Biochemist: Which surface does this minibinder cover? The target is RNA polymerase subunit sigma-70 from Gemmatimonadota, possibly just one domain of it.

Target sequence: MSDDAADVRRVLSGDVDAYAALVDRYYDQCARYAVRMLGNRDDAEDALQATFLRAYRALAKYQERDKFSAWLYRILVNQCRSLAARRTQRERVFVREEALLLNAPDDAASGWSGEDEEFVQRVLSELDPLLREAFLLKYIEELSYEEMAALTGVGVSALKMRVGVSALKMRVKRACDRLRERWERIKHD

Starting binder: SRFEGLTPEEKIALAREMLSEAFEDARNGGDPERPFITLMALLVHFPGNAREIIDIYERLEREAAQ

Modelled complex:
Amino acid sequence: MSDDAADVRRVLSGDVDAYAALVDRYYDQCARYAVRMLGNRDDAEDALQATFLRAYRALAKYQERDKFSAWLYRILVNQCRSLAARRTQRERVFVREEALLLNAPDDAASGWSGEDEEFVQRVLSELDPLLREAFLLKYIEELSYEEMAALTGVGVSALKMRVGVSALKMRVKRACDRLRERWERIKHD
Amino acid sequence: SRFEGLTPEEKIALAREMLSEAFEDARNGGDPERPFITLMALLVHFPGNAREIIDIYERLEREAAQ
Repeated sequence: MSDDAADVRRVLSGDVDAYAALVDRYYDQCARYAVRMLGNRDDAEDALQATFLRAYRALAKYQERDKFSAWLYRILVNQCRSLAARRTQRERVFVREEALLLNAPDDAASGWSGEDEEFVQRVLSELDPLLREAFLLKYIEELSYEEMAALTGVGVSALKMRVGVSALKMRVKRACDRLRERWERIKHD
Repeated sequence: SRFEGLTPEEKIALAREMLSEAFEDARNGGDPERPFITLMALLVHFPGNAREIIDIYERLEREAAQ
């Protein structure tokens, strides 16, 4: 019997403080997923707040035969999708402004490790959103294809095709070559 | 999880171990794409070490080709 099911039963019986145990158990994992999907901490925090609020309000709908993490991730994935949809409208308006702000010197204090993190996030951002989602769920969060199908609404065969390595390799290879070129220029300067 | 609480040296040691295992698995009839999937997972888990992890991958890839 998992700790998740016991904590859910405690919350439903009126022990609201047990919900903190569920949040503490999953917060960092959900936060990493949200940042990787959405590309910035502010959007990730919004998705997380909405996720855990919605999970609390829907907690009676959780079925103990299901993994709590998969049930929670259904809510998280939906919140990330909703935020991404809202950002598409906003990003159309602010894309030029963001490019100007990227020349600001704030990143000078973070050193070279911030550059590597930007590279990895850029690689993730170059993935089609459905491929990015499927990759993170399958290989980072380690969900089964059946769990992914239940939470994304996409059939198992389509999911297997979406995480097909050929498309991923091509995009990552381009990004790696670009990063290597930037590193070589920095070293010689 | 196995990816948390690691020093930079421990992250690199883990990356080398996981990539070596993935290339060996592929050589022994396993999934030929496992090394690349492993690379991507390591980049996502350890984004601040992307340069070193890619260097390890490329070295192992060259060794596997010989």

Structural biologist: A mostly helical surface, where the target's nonpolar V120, L124, F135, I140 and V172 are bordered by charged residues such as R32, D116 and K169. The binder lays its second helix across it, with loops and its third helix at the edges. All structures and outcomes here are computed, and none has been checked by experiment.

Biochemist: In the first trial, binder loop residue E4 starts with a salt bridge to target R32, and helix 2 residue H45 rests on target I140. I claim E4F/H45N would impair recognition. True?

Structural biologist: True, recognition is predicted to suffer. F4 only grazes R32, N45 grazes target R36 and I140, and binder R51 loses a hydrogen bond to target D116. Losing the charge pair or the histidine's packing could each explain it.

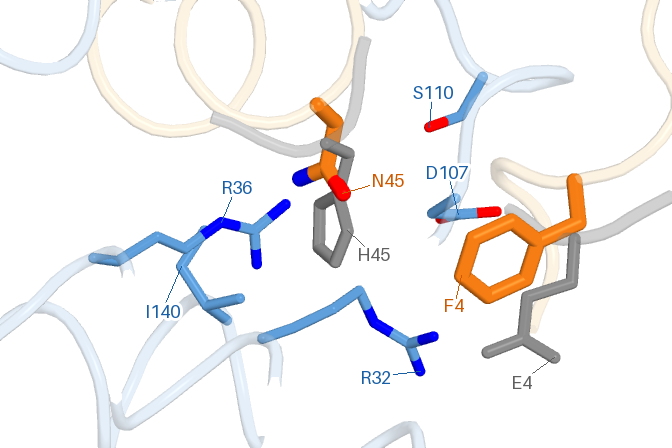
E4F/H45N near target R32, R36 and I140, with old side chains gray, new ones orange and target residues blue. In every panel, a dashed line is a polar contact in that particular model; the text counts only contacts that most of the models share.

Biochemist: Binder E33, in helix 2, touches target V165 and pairs with K169. Should I expect E33R to boost binding?

Structural biologist: No, expect a steep decline. The variant has no reliable predicted placement on the target. Arginine probably turns attraction to K169 into repulsion.

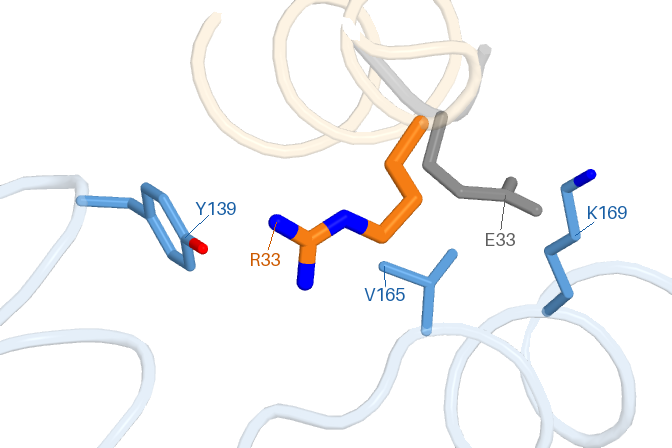
E33R laid onto the earlier design's pose, beside target Y139, V165 and K169.

Biochemist: Binder E52, in helix 3, has no lasting target contact. Is the E52G variant worse than the best design so far?

Structural biologist: No, it is predicted to be equivalent. Glycine makes no lasting contact either, so the position seems to contribute little. We keep the starting design.

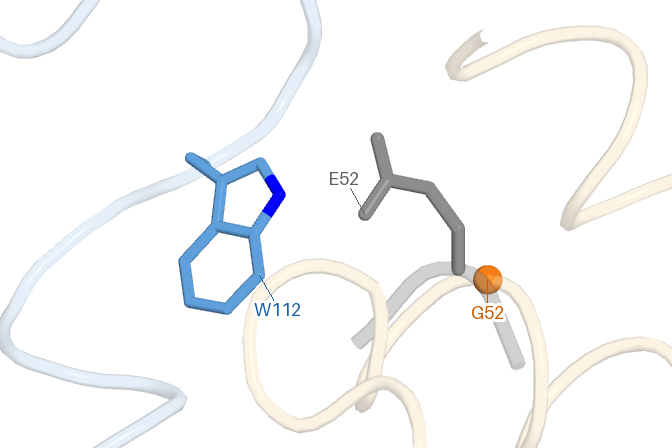
E52G with target W112.

Biochemist: Binder L43, in helix 2, sits against target V120. Would L43M impair recognition?

Structural biologist: No, predicted recognition improves, and L43M is carried forward. M43 only brushes target F119, V120 and V172, but binder M40 now reaches target V123. Perhaps the flexible, unbranched side chain lets the helix settle better.

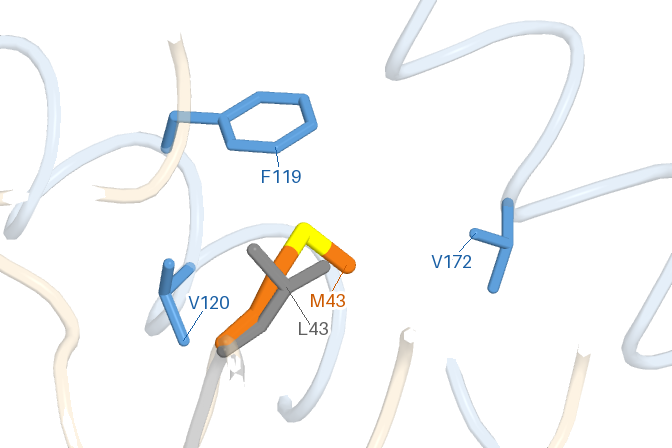
L43M among target F119, V120 and V172.

Biochemist: That M40 lies against target V123, F135 and V172. Should I expect a boost from M40F?

Structural biologist: Yes, a boost is predicted, and M40F stays. The ring keeps those partners and adds target L124 and L168, probably filling the hydrophobic pocket more completely. Other contacts shift too: binder R2 gains a salt bridge to target E142, while binder I54 leaves target F119.

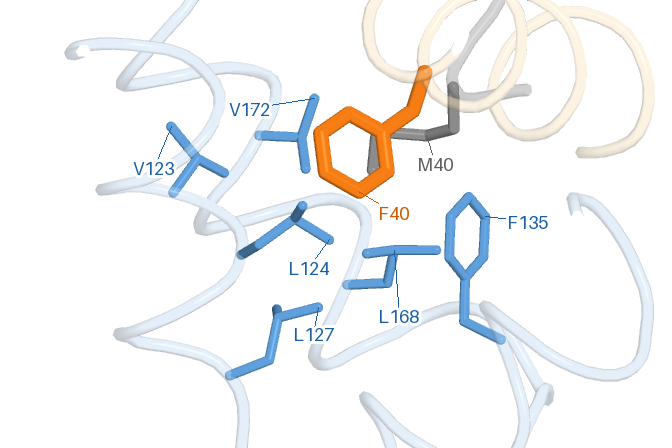
M40F among target V123, L124, F135, L168 and V172.

Biochemist: Binder R51, in helix 3, now leans on target W183, close to the like charge of K187. Is R51L worse than the best design so far?

Structural biologist: No, it is modelled as equivalent and is not kept. Leucine meets target L179 and W183, and binder D55 pairs with target R180. Either side chain apparently offers enough nonpolar surface for the tryptophan.

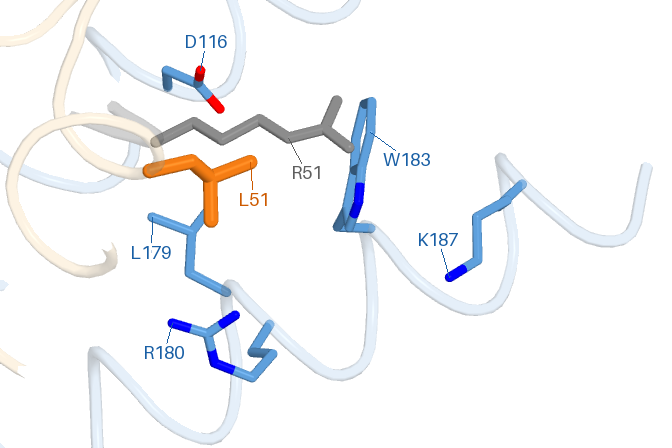
R51L near target L179, W183 and K187.

Biochemist: Binder F3, in a loop, grazes target E142, while P8 in helix 1 has no stable target contact. F3A/P8R would impair recognition. True?

Structural biologist: True, according to the prediction. Neither new residue holds on to the target, and the R2 salt bridge goes, as does the contact between binder R51 and target W183. The binder's N-terminal region may have shifted, but this trial cannot separate the two substitutions.

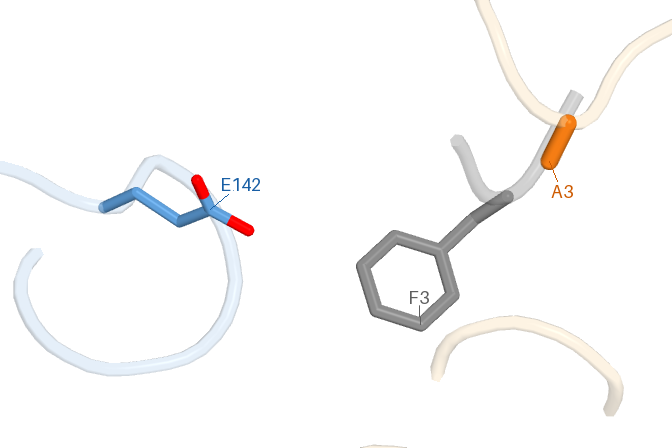
F3A beside target E142.

Biochemist: Binder P47, in the loop after helix 2, rests on target E117 and V120. Should I expect P47Q to help?

Structural biologist: No, expect no change. Glutamine touches the same residues, so proline's rigid ring seems unnecessary there. The substitution is not adopted.

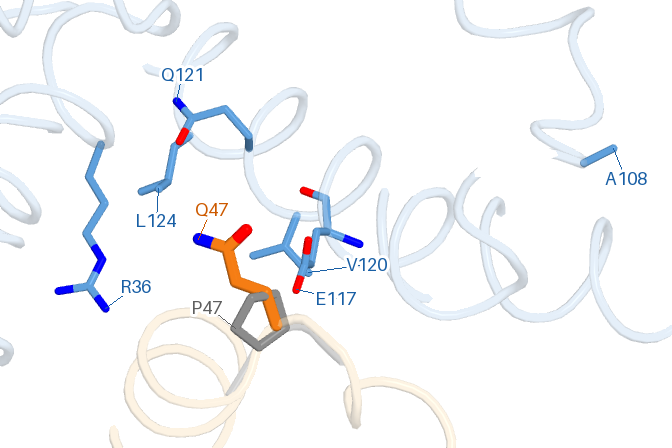
P47Q near target E117 and V120.

Biochemist: Binder loop residue D31 lightly touches target V165, and R51 still lies on target W183. Is D31L/R51L worse than the best design so far?

Structural biologist: Yes, far worse in the prediction, with no dependable bound arrangement. R51L alone was neutral, which points to D31L or the combination. Aspartate may help shape the loop leading into helix 2, but its faint target contact does not explain such a drop.

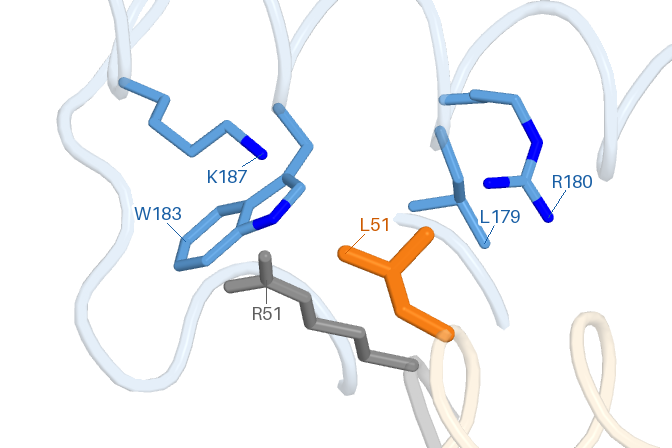
R51L, from D31L/R51L, with target L179, R180, W183 and K187.

Biochemist: Back to binder E33, touching target V165 and paired with K169. E33I would impair recognition. True?

Structural biologist: Not true; predicted recognition stays steady, and we keep glutamate. Isoleucine lies against K169, while binder I37 and L39 pick up target F135 and C176. Nonpolar packing may compensate for the salt bridge, which is evidently dispensable.

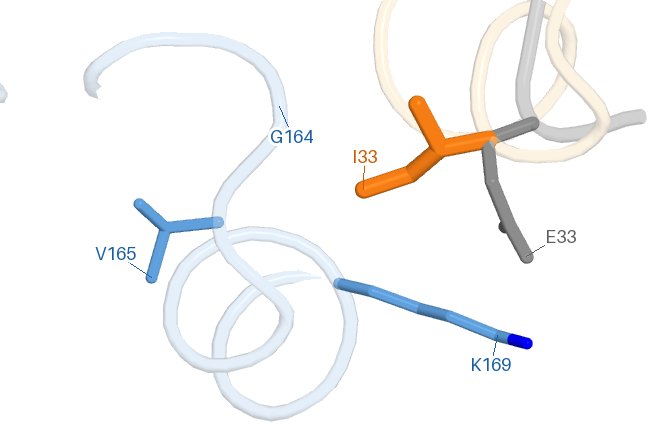
E33I near target V165 and K169.

Biochemist: Binder A50, in helix 3, just reaches target L179 and W183. Should I expect A50F to boost binding?

Structural biologist: No, expect about the same, so A50 remains. The ring contacts target D116, F119, V120, L179 and W183, but binder F40, V44 and P47 lose target L168, L124 and V120, respectively. The gains at the edge may be cancelled by looser packing nearby.

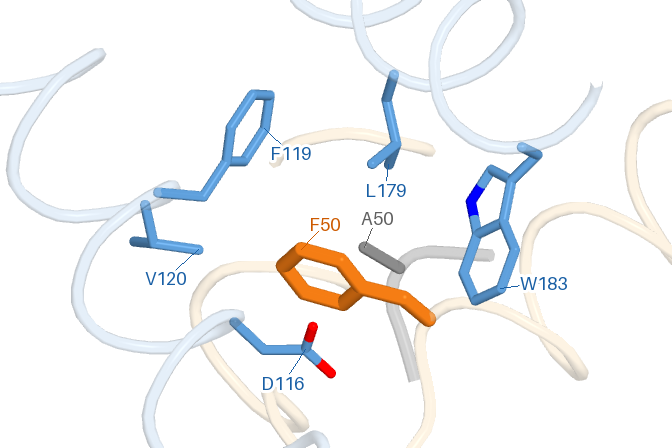
A50F among target D116, F119, V120, L179 and W183.

Biochemist: Binder F3 still has only its glancing contact with target E142. Is F3T worse than the best design so far?

Structural biologist: Yes, it is predicted to be worse. Threonine makes no steady contact, and the neighboring R2 salt bridge disappears, as with F3A/P8R. The ring may help position this loop, since its direct contact seems too slight to explain the decline.

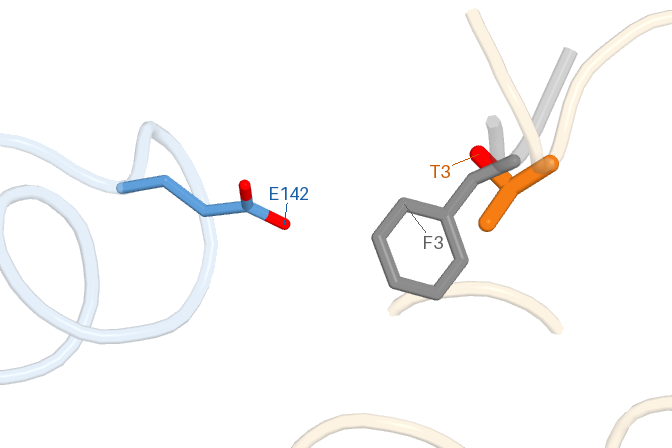
F3T beside target E142.

Biochemist: Binder F40 is surrounded by target V123, L124, F135, L168 and V172. Would F40I impair recognition?

Structural biologist: Yes, predicted recognition falls sharply. Isoleucine retains only F135 and V172. It is hydrophobic too, but being short and branched near the backbone, it probably cannot reach as deeply as methionine or phenylalanine.

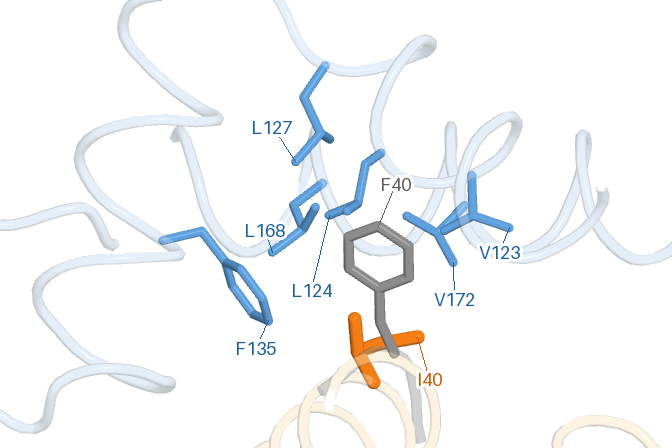
F40I among target V123, L124, F135, L168 and V172.

Biochemist: One helical turn away, binder F36 lies on target L168, K169, V172 and K173. Should I expect F36G to boost binding?

Structural biologist: No, expect no real change, and F36 stays. Glycine merely skims V172, and binder E33 loses its salt bridge. Meanwhile, binder L39 meets target C176, and binder H45 hydrogen-bonds to the backbone of target I140. These might compensate, though the contacts do not clearly explain why so large a ring can go.

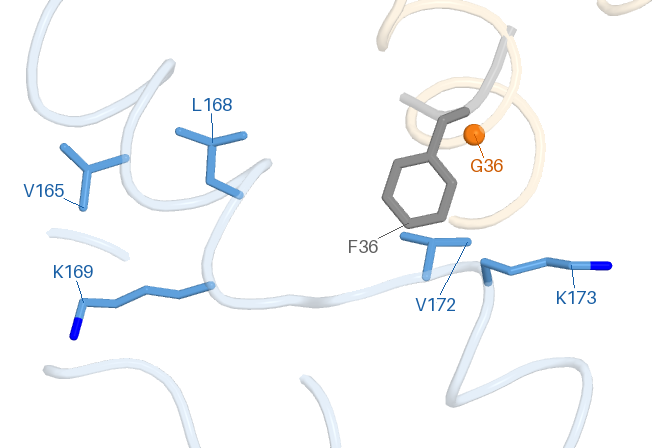
F36G beside target L168, K169, V172 and K173.

Biochemist: Binder A41, in helix 2, is in faint contact with target F135, Y139 and I140, while loop residue N49 has no steady partner. Is A41T/N49R worse than the best design so far?

Structural biologist: No, it is predicted to be better, and both substitutions are carried forward. T41 sits against I140 and binder V44 gains F135, while R49 has no lasting contact. Threonine may fill a small gap, but neither substitution is tried alone. The R2 salt bridge is lost here too, so it appears unnecessary.

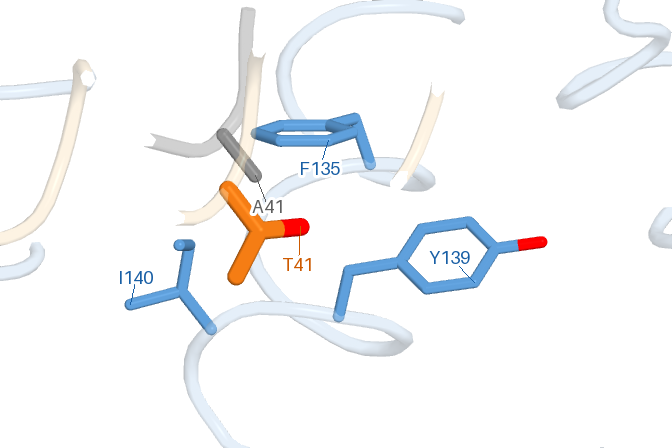
A41T near target F135, Y139 and I140.

Biochemist: In this design, binder E33 still touches target V165 and pairs with K169. E33W would impair recognition. True?

Structural biologist: True, the prediction is worse. Tryptophan contacts K169, without the salt bridge or V165. Isoleucine gave those up at no net cost in the earlier design, so the bulky ring may be the problem.

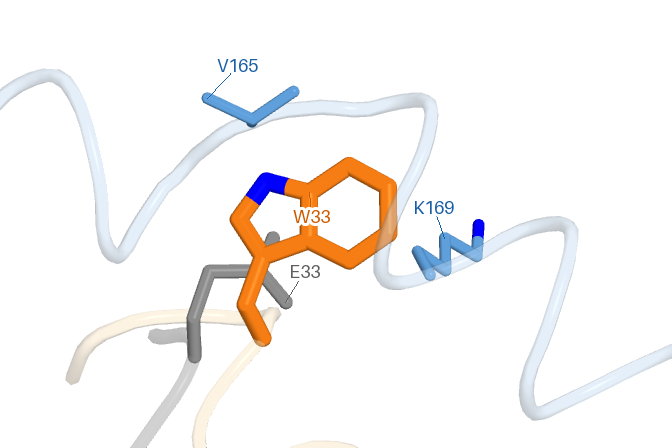
E33W near target V165 and K169.

Biochemist: Binder F40 now contacts target V123, L124, L127, F135 and V172. With A41T/N49R present, should I expect F40I to boost binding?

Structural biologist: No, expect a large decline again. Only F135 and V172 remain in contact with isoleucine, and binder V44 loses F135. The likely cause is the same underfilled pocket.

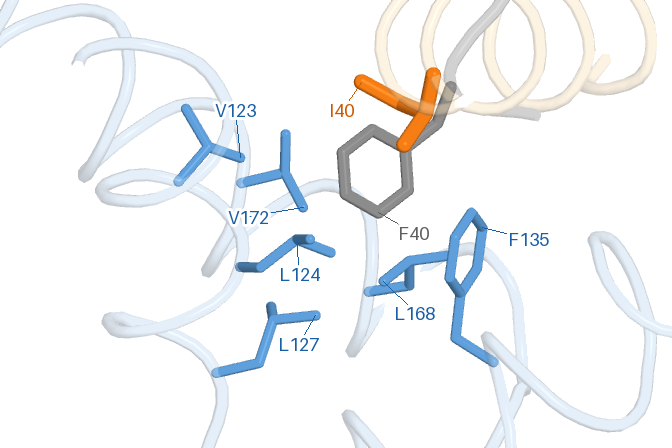
F40I in the design carrying A41T/N49R, among target V123, L124, L127, F135 and V172.

Biochemist: Which design is best overall?

Structural biologist: The one carrying M40F/A41T/L43M/N49R. It is predicted to be far better than the start, with a confidently modelled interface.

Final binder: SRFEGLTPEEKIALAREMLSEAFEDARNGGDPERPFITLFTLMVHFPGRAREIIDIYERLEREAAQ

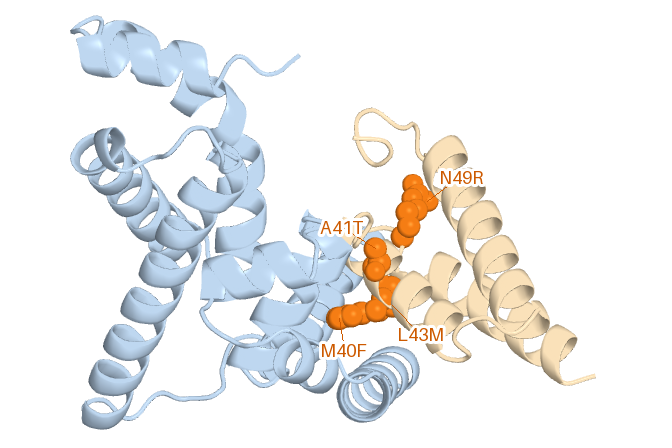
The whole final complex, with the target pale blue, the binder pale orange and side chains that differ from the start as orange spheres.

Biochemist: So what does this target want from a binder?

Structural biologist: The predictions favor a helix that fills its hydrophobic patch. Binder position 40 is central and does best with phenylalanine, reaching target V123, L124, L127, F135 and V172. Beside it, they favor flexible methionine at 43, near target V120, and threonine at 41, against target I140, though that gain is shared with N49R. Binder I37 and V44 extend the nonpolar face, but neither is varied.

At the edges, the predictions favor glutamate or isoleucine at 33, beside target K169, and phenylalanine at 3. E4, H45 and D31 are prudent to keep, although the evidence comes from paired substitutions. Binder positions 36, 47, 50, 51 and 52 each tolerate the replacement tried, with no gain. Avoid arginine or tryptophan at 33, small side chains at 3, and a short, branched side chain such as isoleucine at 40.